# Mutating a minibinder against large ribosomal subunit protein uL6

The target is large ribosomal subunit protein uL6.

Target sequence: MSRIGKSPVIIPEGVKVNLDKNKVSIQGPKGSISKPYHPSMRVDLEDSKIVVTRFSDNKFYKSLHGLTRALIANMVKGVTVGFSKSLEIVGVGYKAEVVGKNLQLALGYSHPILLAPPEGIKIEAPAANKIAVSGVDKELVGQVAAKIRSLRPPEPYKGKGIRYQDEKVRKKAGKTAA

Starting binder sequence: DDFPKLNGKDQTIIIVVENKKGEATEAMFKLKKEPEPDIYEVTMEYEEDGKPKKIVVDVKEKDVKKLYKEFVEFAKQ

In silico complex, binder last:
Amino acid sequence: MSRIGKSPVIIPEGVKVNLDKNKVSIQGPKGSISKPYHPSMRVDLEDSKIVVTRFSDNKFYKSLHGLTRALIANMVKGVTVGFSKSLEIVGVGYKAEVVGKNLQLALGYSHPILLAPPEGIKIEAPAANKIAVSGVDKELVGQVAAKIRSLRPPEPYKGKGIRYQDEKVRKKAGKTAA
Amino acid sequence: DDFPKLNGKDQTIIIVVENKKGEATEAMFKLKKEPEPDIYEVTMEYEEDGKPKKIVVDVKEKDVKKLYKEFVEFAKQ
């Protein structure tokens, strides 16, 4: 029995879907996103559902079917609820603020760093030591958050730097002094 | 508004862009104040076909914002 009936992605109210060739475009309250999907997958609109069909039952197509369905589900979630990644800054003198759309960071370098996000990404600084990255594209949100962290990753002694909010930072014990 | 107020100091601006593969890449717009009045050395770093590229020019302070906006549009391509 096909998994098609268990795979449909529900199209919520306020979401519009357009299928063109091997590209799915989804518009919703939080924005729009377009992604290609594998040409061996068939994607159809039925009433308020997006249905993904594979033409073969071998392992490769079963895996690809699941991935394609998950991608489309994430796209719907992105344009309705959105995706977010939170970072925090640890260290005396380190701080973040938003200037226009851009993130300004004082990270102990000789001059401040200003980061301009890509289209579709919003960066907020709810506190001087907090950064929130949000957008409709889950992967892009993750990549932007990773780039921000890379500007000053946590150091091993006091954990100074930028970390994900849920990150466990390994710290080395202090040196034994004589 | 999106461009920092220049106050005679160095500045680094990192421009994050999405390439055609959907990957986040970065370009850099680096400002170094020159000894001459109202002159900045601007270093623009970007990636072209996977290869790092760099352009270095001297500009008057009044023209820095215009150059930045042009570089941002270029980097988005």
């Amino acid at each position: 029995m096909s998994r098609i009936g268990k795979s449909p992605v529900i199209i919520p109210e306020g979401v519009k879907v357009n299928l063109d060739k091997n590209k799915v475009s989804i518009q919703g309250p939080k924005g729009s996103i377009s992604k290609p999907y594998h040409p061996s997958m068939r994607v159809d609109l039925e009433d308020s559902k997006i249905v993904v069909t594979r033409f073969s039952d071998n392992k490769f197509y079963k895996s690809l079917h699941g991935l394609t369905r998950a991608l489309i589900a994430n796209m719907v979630k992105g344009v309705t609820v959105g995706f977010s990644k939170s970072l925090e800054i640890v260290g005396v003198g380190y701080k973040a603020e938003v200037v226009g759309k851009n993130l300004q960071l004082a990270l102990g370098y000789s001059h401040p760093i200003l980061l301009a996000p890509p289209e579709g990404i919003k960066i907020e600084a709810p506190a001087a030591n907090k950064i929130a990255v949000s957008g409709v594209d889950k992967e892009l949100v993750g990549q932007v958050a990773a780039k921000i962290r890379s500007l000053r990753p946590p150091e091993p002694y006091k954990g100074k730097g930028i970390r994900y909010q849920d990150e466990k930072v390994r710290k080395k014990a202090g040196k034994t002094a004589a | 508004d999106d461009f920092p107020k220049l106050n005679g100091k160095d500045q680094t601006i990192i421009i994050v862009v999405e390439n055609k593969k959907g990957e986040a890449t970065e370009a850099m717009f680096k400002l170094k104040k020159e000894p001459e009045p109202d002159i900045y050395e601007v270093t623009m770093e970007y990636e072209e076909d996977g290869k790092p590229k760099k352009i270095v020019v001297d500009v008057k302070e009044k023209d820095v914002k215009k150059l930045y906006k042009e570089f941002v549009e270029f980097a988005k391509q």

All structures and binding changes described here are computed, not measured in the lab.

## Along the first strand

What happens with Val17→Ile, on the binder's first strand?

Prediction: Computed binding is about the same, and the starting design remains the parent sequence. Valine and isoleucine both only graze the target's Pro118, so the extra carbon probably has little to act on.

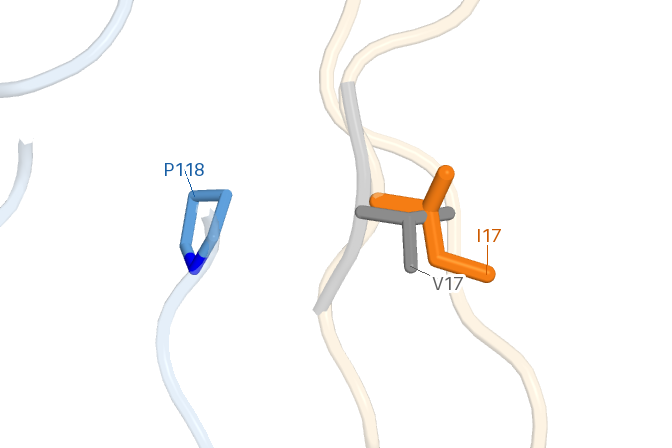
Val17→Ile beside the target's Pro118, with the old side chain in gray, the new one in orange and target residues in blue. Dashes in these pictures mark polar contacts in a single prediction; the text goes by what most predictions agree on, which may be fewer bonds.

How does Ile14→Tyr, on the same strand, fare?

Prediction: The modelled interaction gets much weaker, and the mutation is dropped. In the parent sequence, Ile14 rests against the target's Ile113, while its backbone hydrogen-bonds to the target's Leu114 and Ala116, as paired strands do in a β-sheet. The candidate has no reliable bound structure, so its contacts are unknown. A bulky ring with a polar tip may not fit where the strands meet.

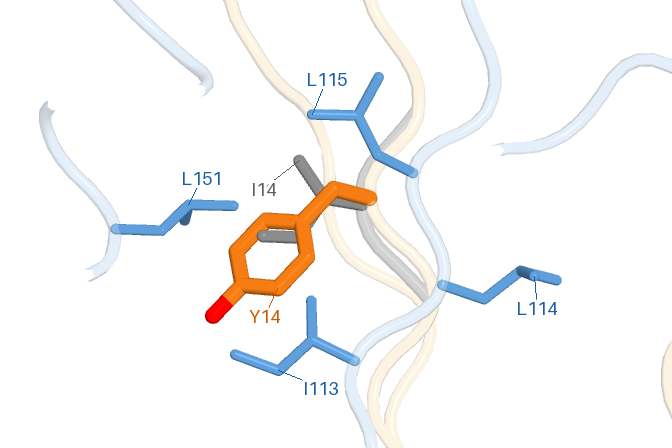
Ile14→Tyr, with the candidate overlaid on the parent sequence's pose, near the target's Ile113, Leu114, Leu115 and Leu151.

What does Gln11→Leu do near the start of this strand?

Prediction: Computed binding goes up, and this candidate becomes the parent sequence. Gln11 hydrogen-bonds to the backbone of the target's Pro112, whereas leucine packs against that proline. The binder's Thr12 gains a backbone hydrogen bond to Pro112, and its Ile14 now meets the target's Leu151. A nonpolar side chain seems to suit the proline ring and may help the strands pair further.

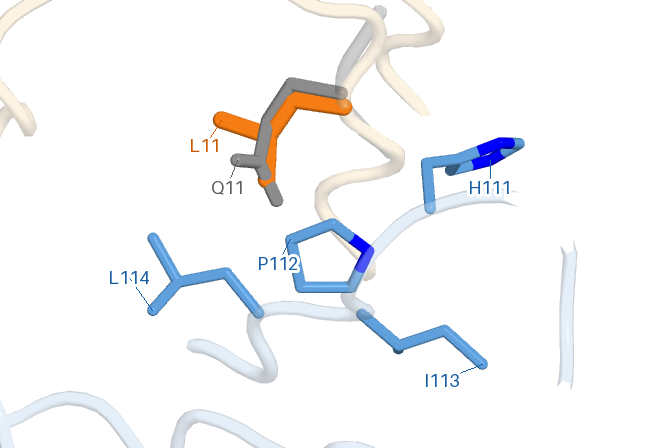
Gln11→Leu beside the target's His111, Pro112, Ile113 and Leu114.

What if Asp10→Pro, in the preceding loop, is combined with Val16→Met on the strand?

Prediction: The pair brings a predicted loss and is not kept. Proline, like aspartate, lies against the target's His111. Methionine retains valine's contacts with the target's Leu115, Ala116 and Pro118 and also reaches Val144 and Lys147 on a target helix, while the binder's Glu18 leaves the target's Leu140. The added packing does not explain the loss, and neither mutation can be blamed alone.

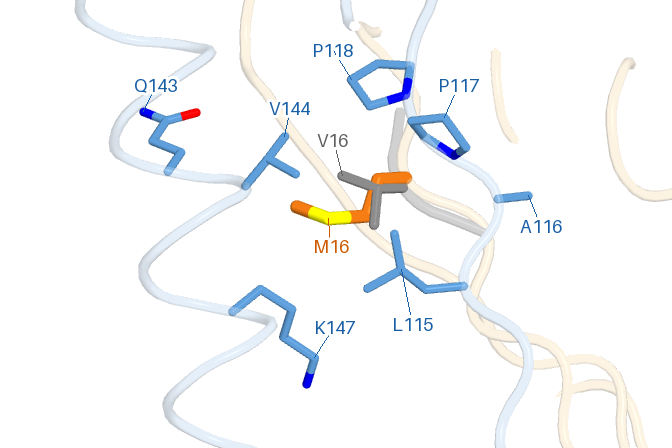
Val16→Met among the target's Leu115, Ala116, Pro118, Val144 and Lys147.

How does the binder respond to Thr12→Val on the strand together with Tyr68→Phe in its helix?

Prediction: The modelled interaction is essentially unchanged, so the parent sequence stays. Val12 replaces a hydrogen bond to the target's His111 with packing and preserves the backbone pairing. Tyr68 only brushes the target's Ala116, and phenylalanine makes no lasting contact. Elsewhere, the binder's Ile14 gains the target's Leu115, while its Asp2 and Asp10 lose contacts with the target's Asn102 and His111, respectively. These changes may offset one another.

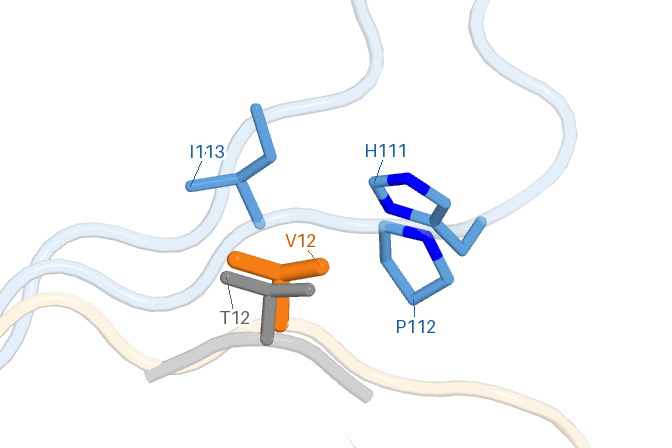
Thr12→Val next to the target's His111, Pro112 and Ile113.

## The second strand and the loop at binder position 10

What comes of Glu26→Asp, on the binder's second strand?

Prediction: Computed binding holds roughly steady, and Glu26 is retained. Both acids lie against the target's Lys147 and form a salt bridge with it, which suggests that charge matters more here than exact length.

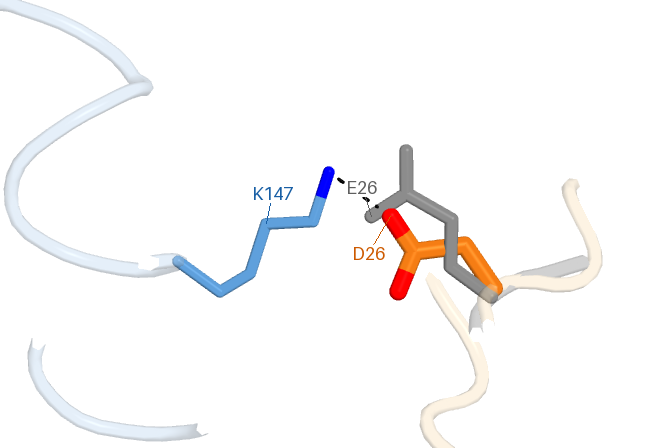
Glu26→Asp with the target's Lys147.

And Gly22→Ala, earlier on that strand?

Prediction: The modelled interaction gets weaker, so glycine stays. Gly22 skims the target's Lys35 and Gln143, and alanine skims only Lys35. Such faint contacts hardly explain the result. Glycine may allow a backbone shape that is less comfortable for alanine.

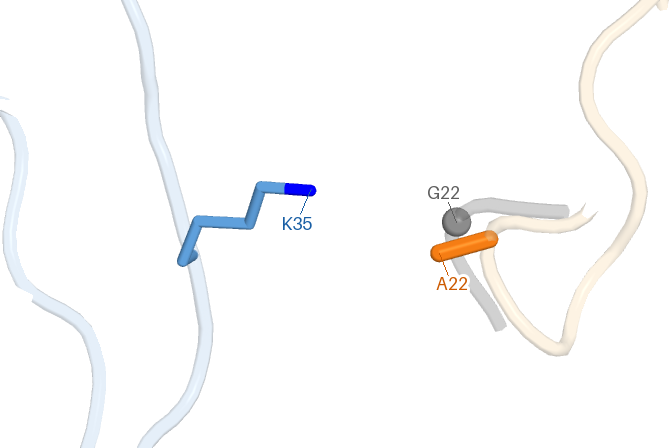
Gly22→Ala near the target's Lys35.

What is the effect of Glu26→Phe in the binder?

Prediction: The candidate has lower predicted affinity and is set aside. The ring still leans on the target's Lys147 but cannot form a salt bridge, the likely cost given that aspartate is tolerated. The binder's Glu18 also loses its packing with the target's Leu140.

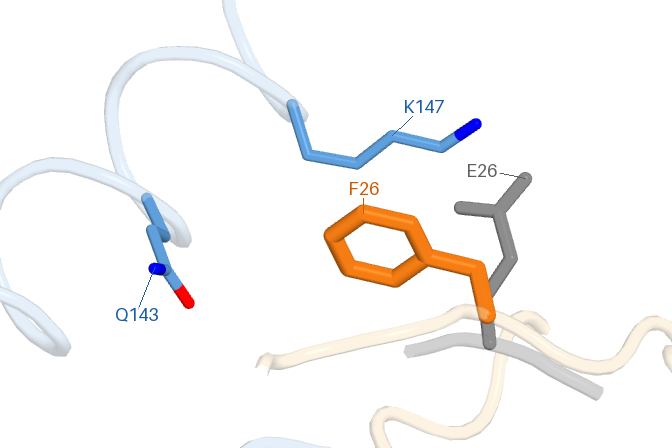
Glu26→Phe beside the target's Gln143 and Lys147.

What about Asp10→Lys with Leu11→Val, where the binder's loop enters its first strand?

Prediction: Computed binding goes down sharply, and neither mutation is kept. In the parent sequence these residues pack against the target's His111 and Pro112, respectively, but the candidate cannot be placed on the target with confidence. The reversed charge, the shorter reach of valine or both could be responsible.

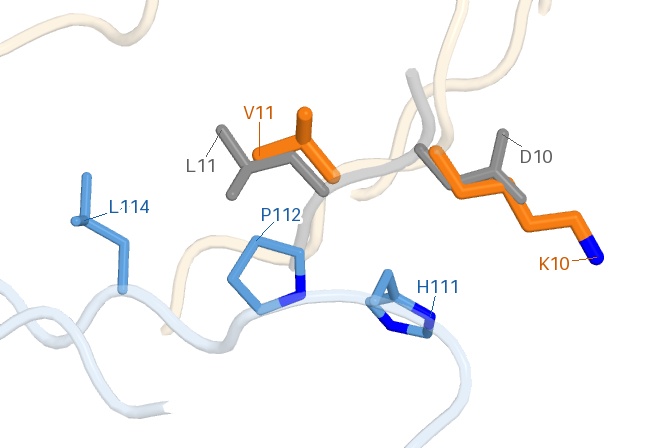
Asp10→Lys and Leu11→Val with the target's His111, Pro112 and Leu114.

Back on the second strand, how does Glu26→Trp fare?

Prediction: This is a predicted loss, and the parent sequence stands. Tryptophan covers the target's Lys147 and extends to its Leu151, but the salt bridge is gone, as is the contact between the binder's Glu18 and the target's Leu140. Extra nonpolar surface apparently cannot replace the charge pair.

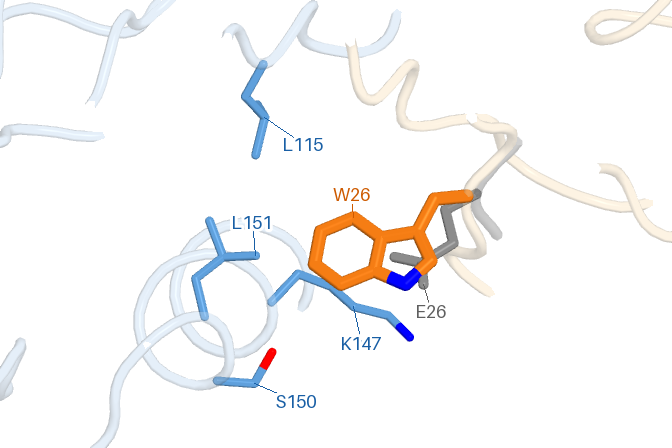
Glu26→Trp among the target's Leu115, Lys147, Ser150 and Leu151.

## Nonpolar side chains on the strands

What does Val16→Phe do on the binder's first strand?

Prediction: The modelled interaction gets weaker, and the mutation is discarded. Phenylalanine keeps the packing with the target's Leu115 and Pro118 and adds Val144 and Lys147, but loses the backbone hydrogen bond to the target's Ala116. The binder's Ile14 gains the target's Leu115, while its Glu18 and Ala24 stop packing against the target's helix. The rigid ring may wedge the strands apart.

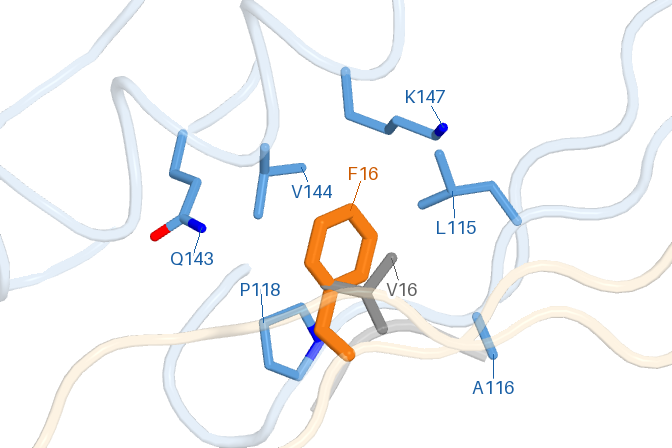
Val16→Phe among the target's Leu115, Ala116, Pro118, Gln143, Val144 and Lys147.

What follows from Leu11→Ala on the same strand?

Prediction: Computed binding goes down, so leucine stays. Alanine scarcely reaches the target's His111 and Pro112. The binder's Thr12 picks up packing with the target's Ile113 but loses the backbone bond to Pro112 that arrived with leucine. This supports the idea that a sizeable nonpolar side chain holds this end of the strand in place.

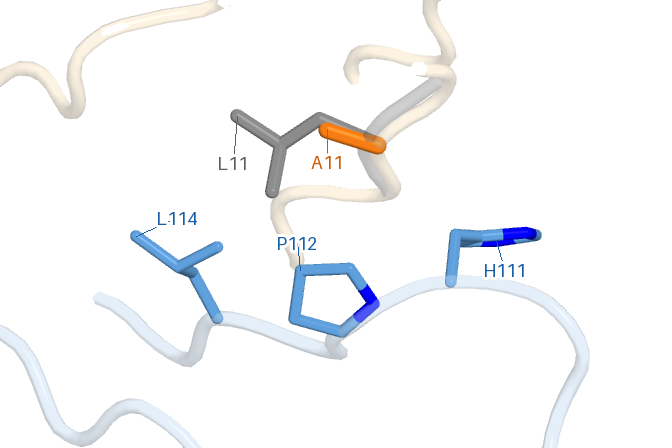
Leu11→Ala beside the target's His111, Pro112 and Leu114.

What happens when Val16→Met on the first strand is paired with Phe29→Met on the second?

Prediction: The result is a large predicted gain, and both mutations join Leu11 in the parent sequence. Met16 keeps valine's packing with the target's Leu115 and Pro118, adds Pro117, Val144 and Lys147, and, unlike phenylalanine, preserves the backbone bond to Ala116. Binder position 29 has no stable target contact before or after. The binder's Asp1, Pro4 and Leu11 gain contacts with the target's Gly100, Val99 and Leu114, respectively. Its Glu18 again leaves the target's Leu140, so that contact looks dispensable.

Flexible methionine may fill the space at position 16 without disturbing the backbone, while Met29 may adjust the binder's own fold. Neither is tested alone, and Val16→Met accompanies a predicted loss alongside Asp10→Pro, so the credit belongs to the pair.

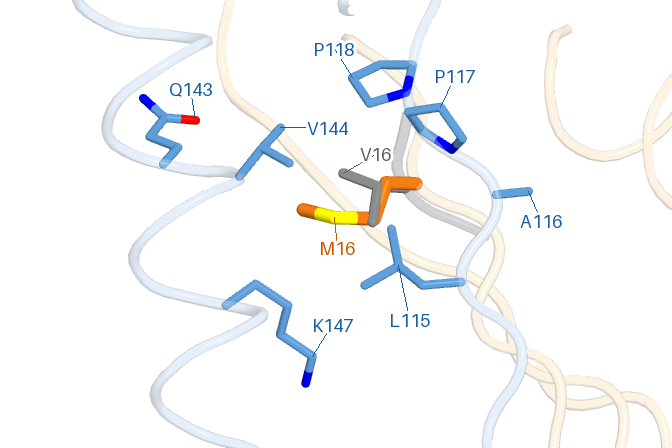
Val16→Met among the target's Leu115, Ala116, Pro117, Pro118, Val144 and Lys147.

## The edges of the interface

How does Tyr68→Glu, in the binder's helix, affect the design?

Prediction: The candidate's predicted affinity is much lower, and tyrosine is retained. In the current parent sequence, Tyr68 hydrogen-bonds to the target's Asn102, whereas glutamate finds no steady partner on the target. Phenylalanine is tolerated in the earlier double mutant, whose parent sequence lacks this bond, so losing the ring may matter as well as losing the bond.

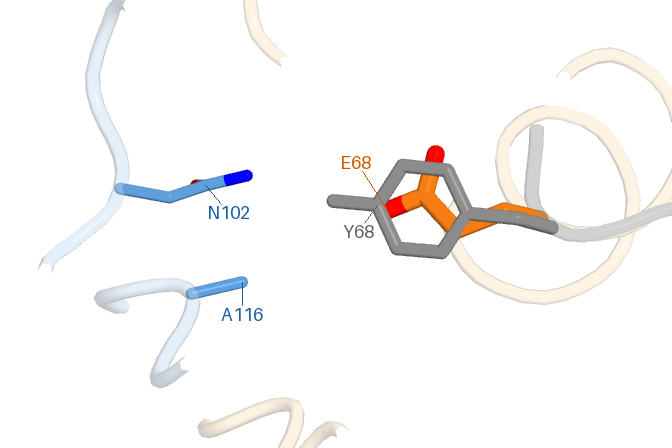
Tyr68→Glu near the target's Asn102 and Ala116.

What do Asp2→Ala, in the binder's N-terminal loop, and Glu18→Lys, on its first strand, do together?

Prediction: The modelled interaction gets far weaker, and neither mutation is carried forward. Asp2 packs against the target's Lys101 and hydrogen-bonds to that residue's backbone and to Asn102, while alanine only rests on the target's Gly100. Also lost are the bond from the binder's Asp1 to Gly100 and the salt bridge from its Lys76 to the target's Glu119. Lys18 looks favorable locally, turning a like-charge encounter with the target's Asp137 into a salt bridge and packing against Leu140. The loosened loop is therefore the likelier cause, though the two mutations are not separated.

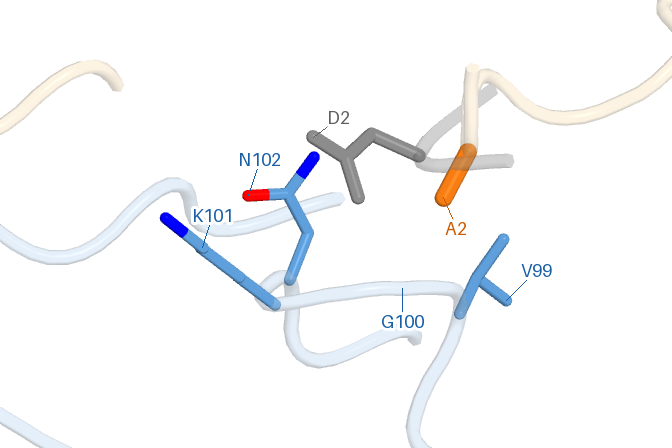
Asp2→Ala beside the target's Val99, Gly100, Lys101 and Asn102.

## The interface as a whole

The best design carries Gln11→Leu, Val16→Met and Phe29→Met, and its predicted affinity is much higher than that of the starting binder.

Final binder sequence: DDFPKLNGKDLTIIIMVENKKGEATEAMMKLKKEPEPDIYEVTMEYEEDGKPKKIVVDVKEKDVKKLYKEFVEFAKQ

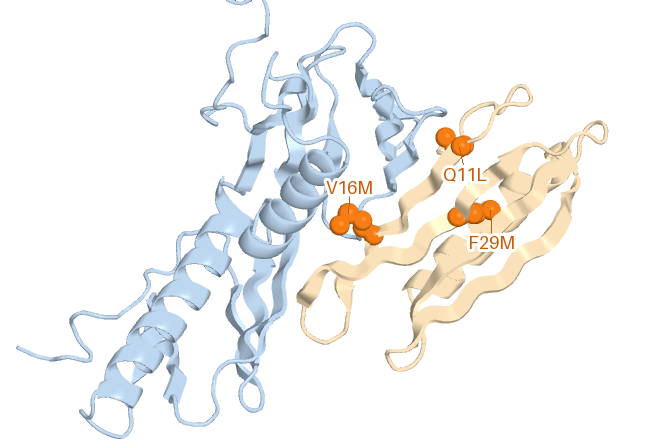
The final complex, with the target in pale blue, the binder in pale orange and side chains that differ from the start as orange spheres.

The predictions favor a binder strand whose backbone, at positions 12, 14 and 16, pairs with the target's Pro112, Leu114 and Ala116. Along it they favor nonpolar, non-aromatic side chains: leucine at 11, isoleucine at 14 and methionine at 16, the last in combination with Met29. Around this core, they favor an acid at binder position 26 facing the target's Lys147, glycine at 22, and Tyr68 and probably Asp2 near the target's Asn102.

They argue against the aromatic replacements tried at binder positions 14, 16 and 26, alanine at 11 or 22, and glutamate at 68. Replacing the binder's Asp10 also calls for caution, although it is changed only in pairs. In these models, added packing does not pay when it costs a backbone bond between the strands or the salt bridge to the target's Lys147.